Designing a small binder for a PemK/MazF family toxin

The binder covers a largely hydrophobic surface on a type II toxin-antitoxin system PemK/MazF family toxin from Alphaproteobacteria. Two target helices, the strands beside them and nearby loops form this surface, which the 70-residue minibinder meets mainly with its third and fourth helices.

Target sequence: MKAYDVIAAQWDVVVLPFPYADRLAEKRRPALVVSNDAFHRATGLTWVVMITSTSQQWPGDTEITDHAACGLPVPSRIRAAKIAVIEASRIIRVAGRLGRDEIVGVRESLATILAADEPTD

Starting binder: RPLTREEIRRRFQASPQIQEALRELRRFPRNGPTEEERRQFLERLQSFSNRDLALFLEAWDLDQKGEFSF

Computed backbone of the complex, before any changes:
């Protein structure tokens, strides 16, 4: 594993290419790993939720209380409503690790998304 | 407000698409899927709504803990 010798664990803050589907993407964005190591080993895939620094809050955002400890340059939020599944090899690096209070908040936000009915067309 | 384990099971039982994804994951060999199997599985998951992805994630967590008889 060359560019993806990085081994990311659940609750790591990672850096990924963006948009995730674009193989030529030059922009890099932070994301939070929410799948566990058993999933990563079983599939070679990882589930991530978006981390954003925009000022607009969405329902289910979790504030990151110490962004520097997570390897982030600015105050940021975990936007659990923005879930993606990617190949684990697309992770560029681990930037840091989420704290326990933020983990609790993210787990609650994911559970709330599950409880909410999204309209289907 | 978080769903209980029982509510997760109920929604999972009503979701054939998610059930099939978990069955597919369970069938992968010990050393993981082939590249083609992984790509096909990724495409399946990418077709899910955010709610369905969240449901699958919770169901997988319960399944690996042995708390999800199905």

All structures and binding effects here are computed, not measured. Each mutant is built from the best design so far, the incumbent, and compared with it.

1. What follows from R to D at position 1, in the opening loop, with A to I at position 54, in helix 4? The pair is predicted to strengthen binding and becomes the incumbent. The small A54 only grazes the target, whereas I54 nestles against the target's I83, L110, I113 and L114. D1 makes no lasting contact. Better filling of this hydrophobic patch is the likely reason, though neither change is tested alone.

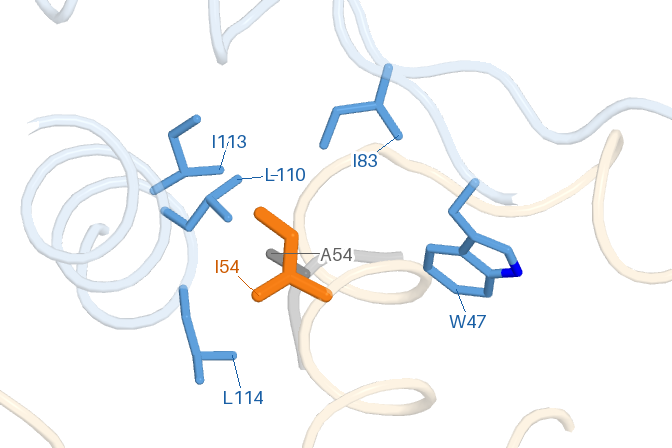
A to I at position 54 near the target's I83, L110, I113 and L114, with the old side chain gray, the new one orange and the target blue. Here and below, any dashes link polar atoms that lie close in one sampled model; the discussion ignores those that don't recur across predictions.

2. How does R to K at position 38, in helix 3, fare? The modelled interaction is about the same, so the incumbent stays. Both side chains lie against the target's G44 and L45, and lysine preserves the long reach and positive charge.

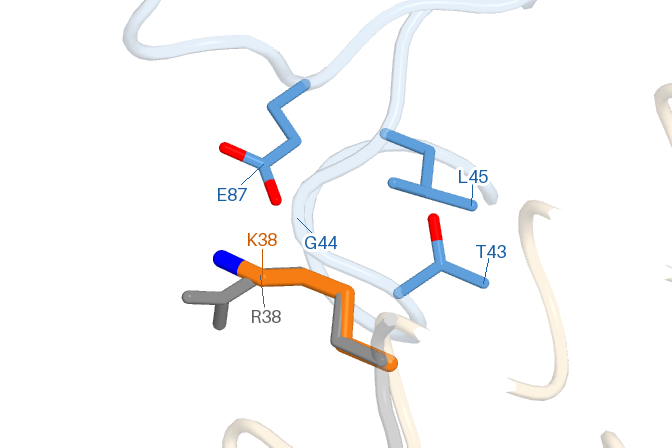
R to K at position 38, with the target's T43, G44, L45 and E87.

3. What about E to V at position 7, in helix 1? Predicted binding hardly moves, and the change is dropped. Valine removes a negative charge near the target's E118 and touches both that residue and L114. The binder's I8 also reaches the target's L114, but its L3 lets go, so gains and losses may cancel.

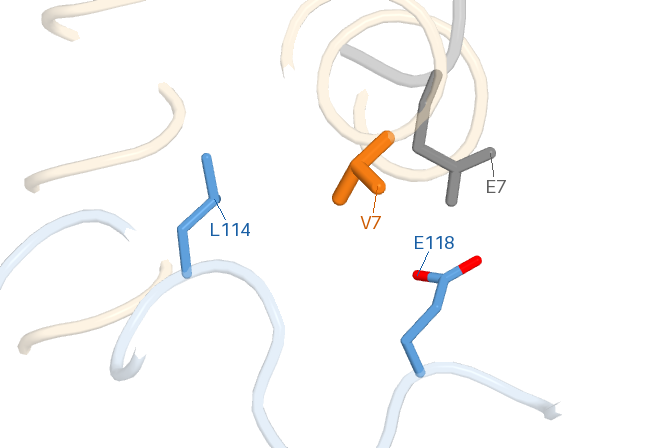
E to V at position 7, with the target's L114 and E118.

4. What does R to L at position 11, also in helix 1, do? The mutant matches the incumbent in silico and is not kept. Arginine forms a salt bridge with the target's E118 and a hydrogen bond to its L114 backbone. Leucine offers nonpolar contact with L114 instead, while the binder's R51 takes over the hydrogen bond, perhaps compensating.

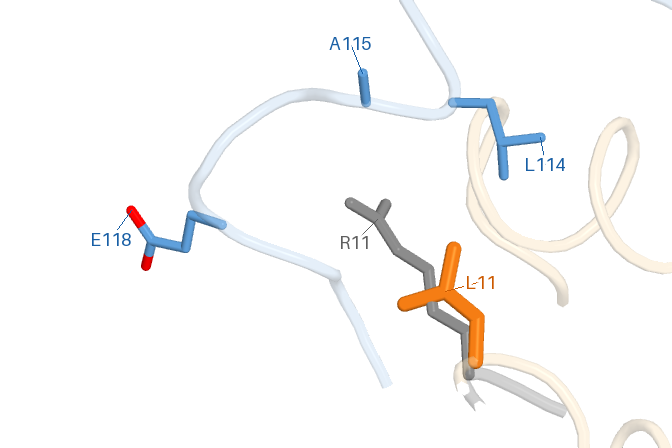
R to L at position 11, with the target's L114, A115 and E118.

5. How does the complex take L to Y at position 55, in helix 4? The change is predicted to destabilize it greatly and is discarded. Both residues rest on the target's L114, so the contacts do not explain the loss. The larger ring may simply fit poorly.

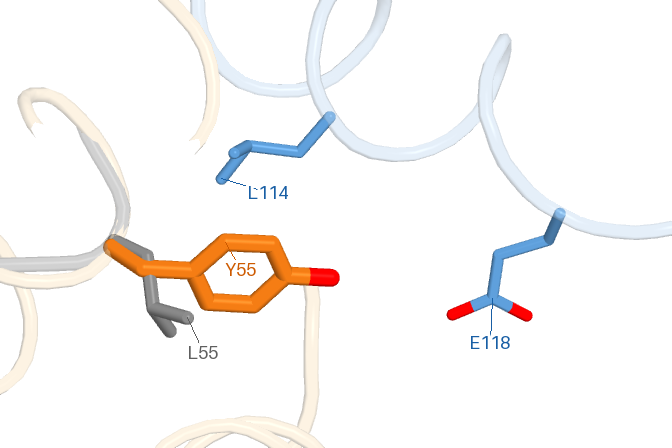
L to Y at position 55, with the target's L114 and E118.

6. What comes of E to Q at position 58 with W to P at position 60, both in helix 4? The modelled interaction gets much weaker, and the incumbent stands. Position 58 is marginal to the interface either way. Proline loses tryptophan's hydrogen bond to the target's N36 and its contacts with A38, F39 and A42. The binder shifts, and its L25 leaves the target's F39 and T43. Proline may distort the helix, though the changes are not separated.

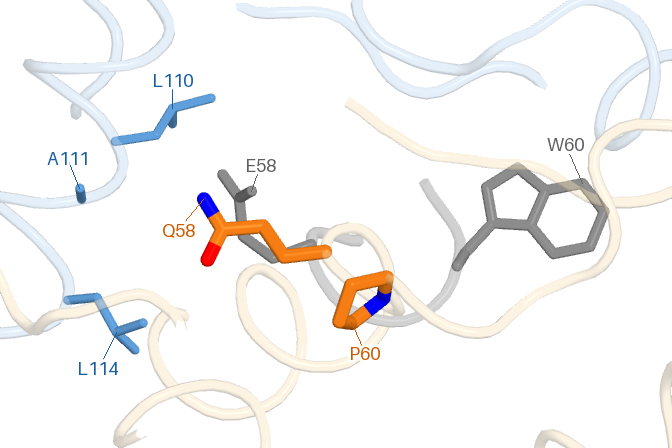
W to P at position 60 and E to Q at position 58, with the target's L110, A111 and L114 and the old binder overlaid on the new pose.

7. And F to D at position 41, in helix 3, with I to P at position 54? This mutant underperforms badly in silico and is set aside, with no reliable placement on the target. In the incumbent, F41 covers the target's F39, T43 and L45, and I54 fills the patch around its L110. A charge amid nonpolar residues or a proline within a helix could each be responsible.

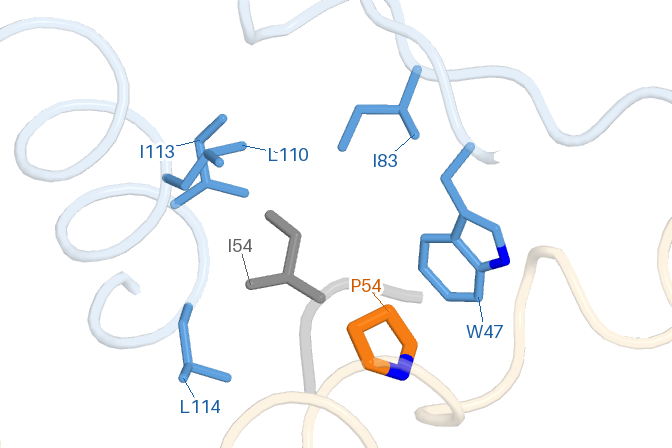
I to P at position 54, overlaid on the earlier pose, with the target's I83, L110, I113 and L114.

8. What happens with R to K at position 11 and L to K at position 53, in helix 4? The modelled interaction gets stronger, making this the new incumbent. K11 trades arginine's polar bonds for contact with the target's L114. K53 keeps leucine's contact with the target's W47 and adds I83. Lysine's hydrocarbon stem can plausibly cover these residues while its charge stays in water, but either change could supply the gain.

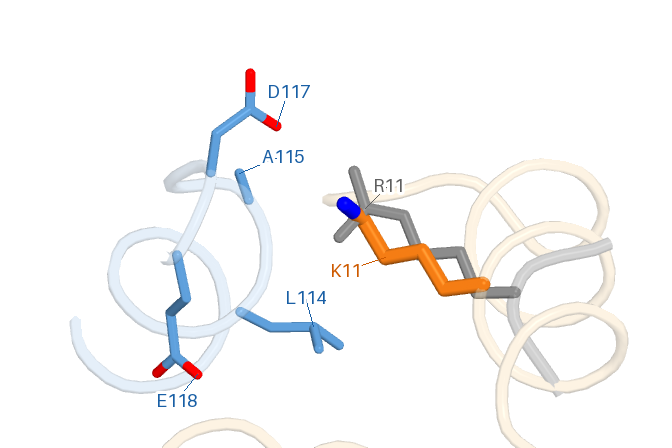
R to K at position 11, with the target's L114, A115, D117 and E118.

9. Where do F to Y at position 28, in a loop, and F to M at position 56, in helix 4, lead? They are predicted to weaken binding sharply and are not adopted. Y28 loses phenylalanine's hold on the target's T43, and M56 keeps the target's W47 but loses F39. The binder's F41, L45 and W60 also shed contacts, suggesting that the hydrophobic cluster loosens as a whole.

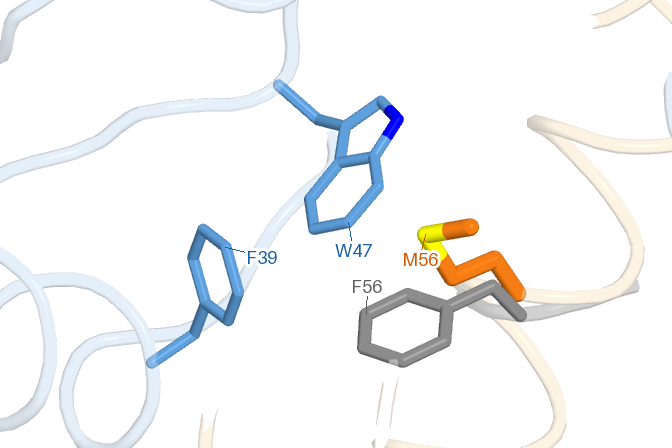
F to M at position 56, with the target's F39 and W47.

10. How about F to H at position 28 with R to L at position 38? The pair is predicted to destabilize the complex severely, leaving the incumbent in place and the mutant's position uncertain. The original residues both engage the target's T43, F28 through its ring and R38 through a hydrogen bond to the backbone. Histidine is more polar, and leucine's side chain cannot make that bond, so either could matter.

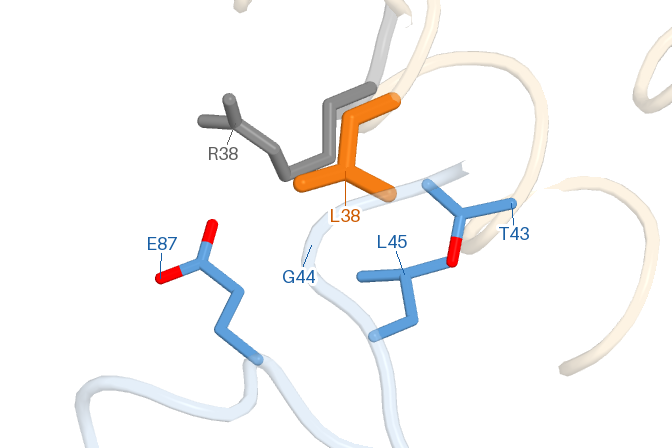
R to L at position 38, overlaid on the earlier pose, with the target's T43, G44, L45 and E87.

11. What is the effect of F to D at position 56 with W to F at position 60? Modelled binding becomes far weaker, and the mutant, which has no dependable docking arrangement, is dropped. The incumbent's F56 lies against the target's F39 and W47, and its W60 bonds to the target's N36. Phenylalanine cannot form that bond, but a charge beside two aromatic rings seems the greater cost.

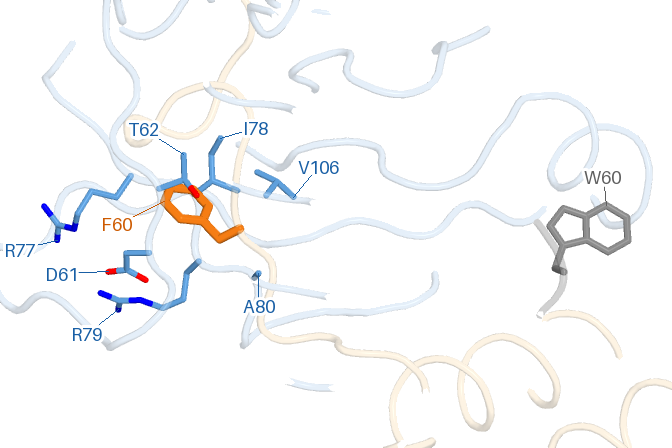
W to F at position 60, overlaid on the earlier pose, with target residues including R77, I78, R79 and A80.

12. What does L to K at binder position 45, in helix 3, bring? It underperforms by a wide margin in silico and is rejected. Leucine sits snugly on the target's W47 and V85, which lysine merely brushes. A new hydrogen bond from the binder's K53 to the target's I83 backbone does not make up for it. This spot appears to need a nonpolar side chain.

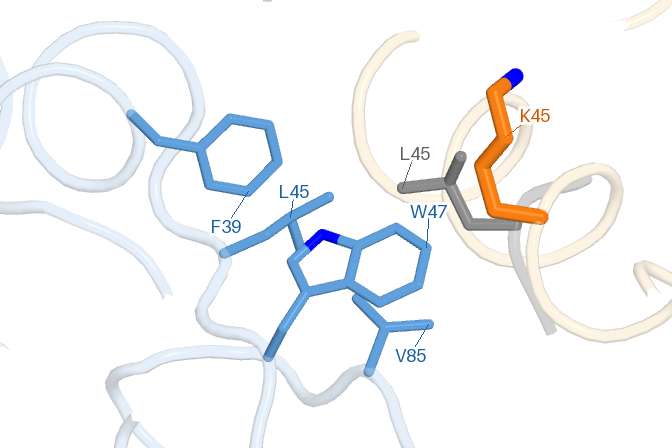
L to K at binder position 45, with the target's F39, L45, W47 and V85.

13. How does K to R at position 11 combine with R to L at position 38? The pair is predicted to weaken binding greatly and is not retained. No trustworthy arrangement emerges to show new contacts. Since earlier incumbents carry R11, suspicion falls on L38, which replaces a long, polar side chain beside the target's T43, G44 and L45.

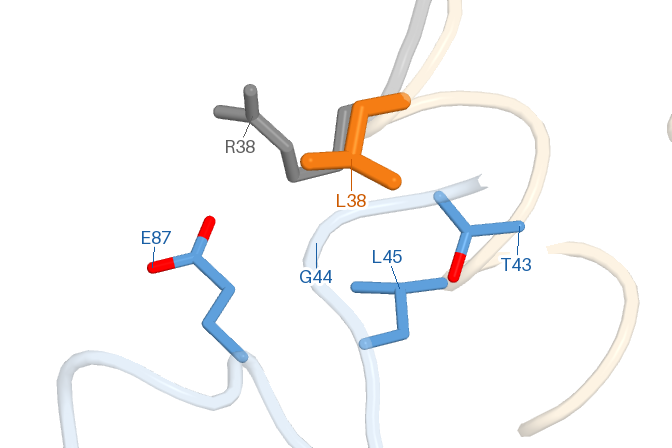
R to L at position 38, superimposed on the earlier pose, with the target's T43, G44, L45 and E87.

14. What of L to W at position 3, in the opening loop, with Q to Y at position 46, in helix 3? The modelled interaction weakens greatly, so the incumbent remains. Y46 gains contact with the target's A21 and V85, including a backbone hydrogen bond to V85, which glutamine only skims. However, W3 loses leucine's contacts with the target's L114 and A115, and the binder's I54 also leaves L114. Those losses may outweigh the additions.

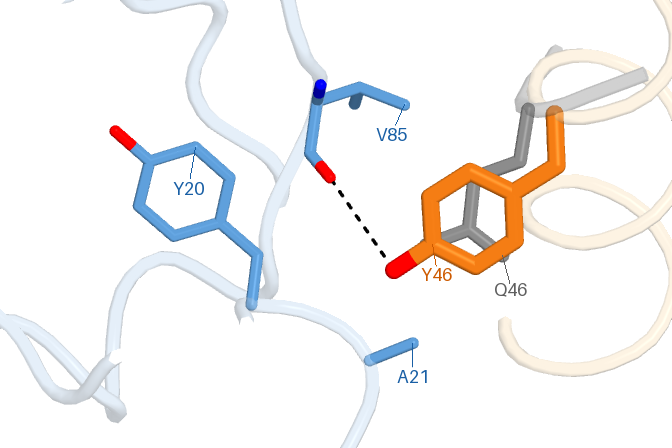
Q to Y at position 46, with the target's Y20, A21 and V85.

15. How does R to Y at position 51, in helix 4, compare? Predicted binding is essentially unchanged, and arginine stays. Tyrosine leans on the target's L114 just as arginine does. The binder's K11 swaps its contact with L114 for a backbone hydrogen bond, and its L55 loses touch, at no evident net cost.

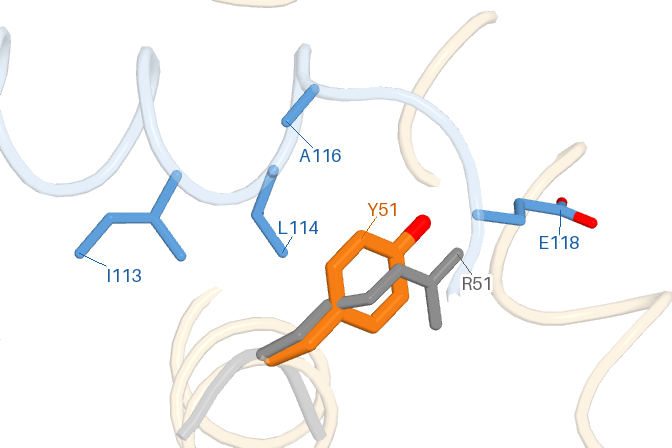
R to Y at position 51, with the target's I113, L114, A116 and E118.

16. What results from F to L at position 56 and L to E at position 57, in helix 4? The mutant falls far below the incumbent in silico and is discarded, with its placement unresolved. Leucine removes the ring that meets the target's F39 and W47. Glutamate puts a charge where L57 covers the target's V34, S35 and W47. Both could disrupt the packing around W47.

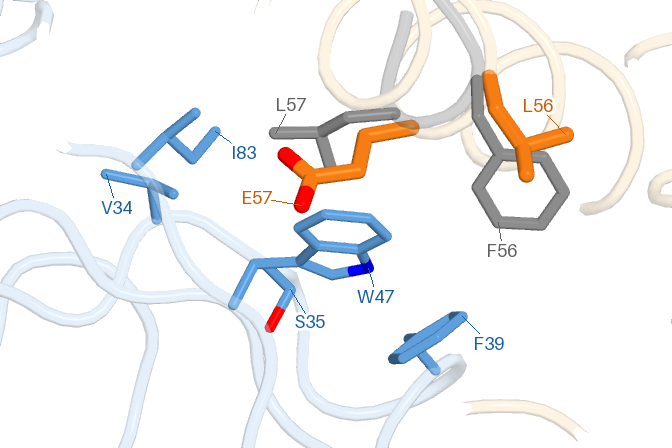
L to E at position 57 and F to L at position 56, overlaid on the earlier pose, with the target's V34, S35, F39 and W47.

17. What happens when L to I at position 42, in helix 3, accompanies R to Y at position 51? The complex is predicted to be about as stable as before, and neither is kept. I42 retains leucine's contacts with the target's L45, V85 and I86, losing only E87, and Y51 again meets the target's L114. Since Y51 alone is neutral, position 42 seems to accept either isomer.

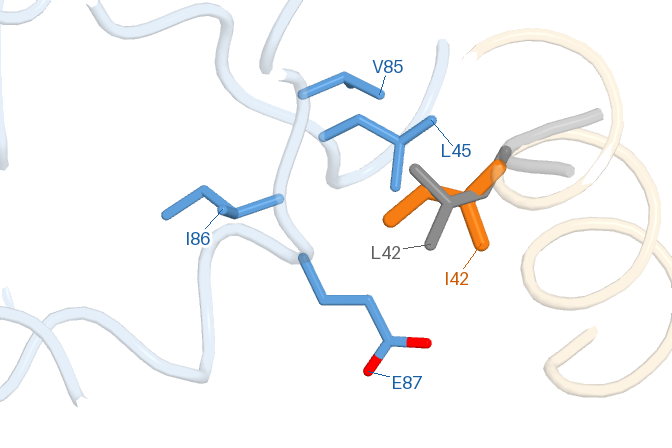
L to I at position 42, with the target's L45, V85, I86 and E87.

18. And R to W at position 38 with Q to V at position 64, in helix 4? Predicted binding weakens drastically, and the incumbent holds. The mutant cannot be placed with any certainty. Tryptophan puts a rigid, uncharged ring where arginine bonds to the target's T43 backbone, and valine shortens a side chain that reaches the target's A38. Their effects cannot be separated.

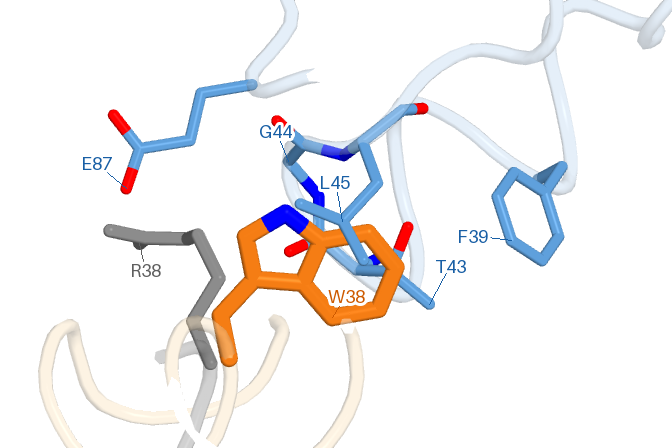
R to W at position 38, overlaid on the earlier pose, with the target's T43, G44, L45 and E87.

19. What does W to S at position 60 do? It is predicted to stabilize the complex, and the mutant becomes the incumbent. Serine makes no lasting target contact, giving up tryptophan's contacts with the target's A38 and F39 and its hydrogen bond to N36. The binder's D61 now bonds to N36, perhaps because the smaller neighbour leaves room. Losing tryptophan alone is therefore unlikely to explain mutants 6 and 11.

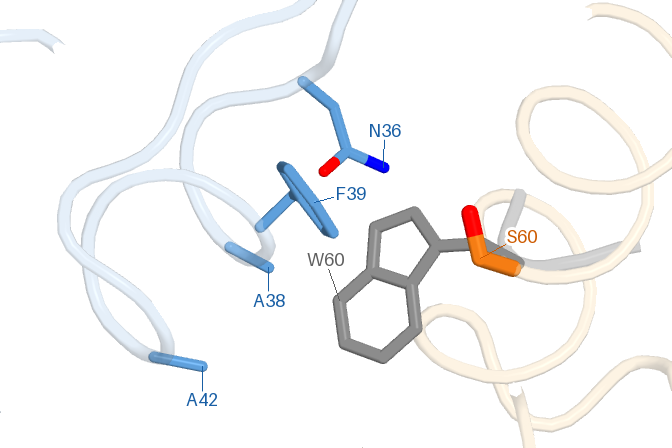
W to S at position 60, with the target's N36, A38, F39 and A42.

The best design overall is mutant 19, which carries D1, K11, K53, I54 and S60. It far outperforms the starting binder in silico, and its interface is predicted with confidence.

Final binder: DPLTREEIRRKFQASPQIQEALRELRRFPRNGPTEEERRQFLERLQSFSNRDKILFLEASDLDQKGEFSF

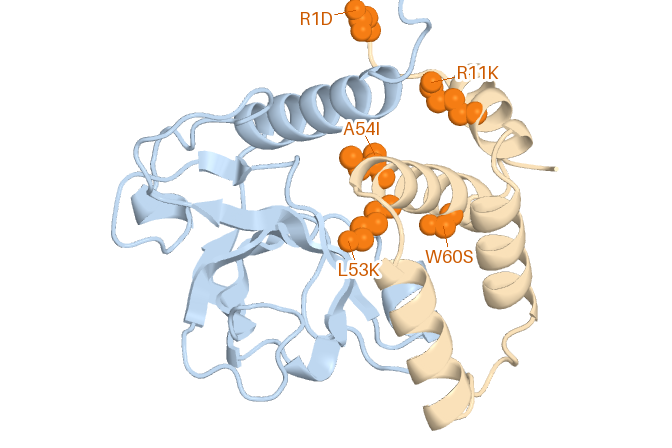
The final complex, with the target pale blue, the binder pale orange and side chains that differ from the start as orange spheres.

The predictions favor a continuous hydrophobic face. Binder F41, L45, F56 and L57 cover the target's F39, L45, W47 and V85, with leucine or isoleucine at binder position 42 alongside and F28 on the target's T43. Binder I54 fills the patch formed by the target's I83, L110, I113 and L114, supported by the binder's L3 and L55.

Around that face, they favor arginine or lysine at binder position 38, near the target's E87, and a small serine at 60, with D61 bonding to the target's N36. Lysines at binder positions 11 and 53 are favored as a pair, while 7, 11 and 51 tolerate some variation. The predictions argue against lysine at binder position 45 and tyrosine at 55. With less certainty, because the changes come in pairs, they also discourage acidic residues in the hydrophobic face, proline in helix 4, replacing F28 or F56, and losing the positive charge at 38.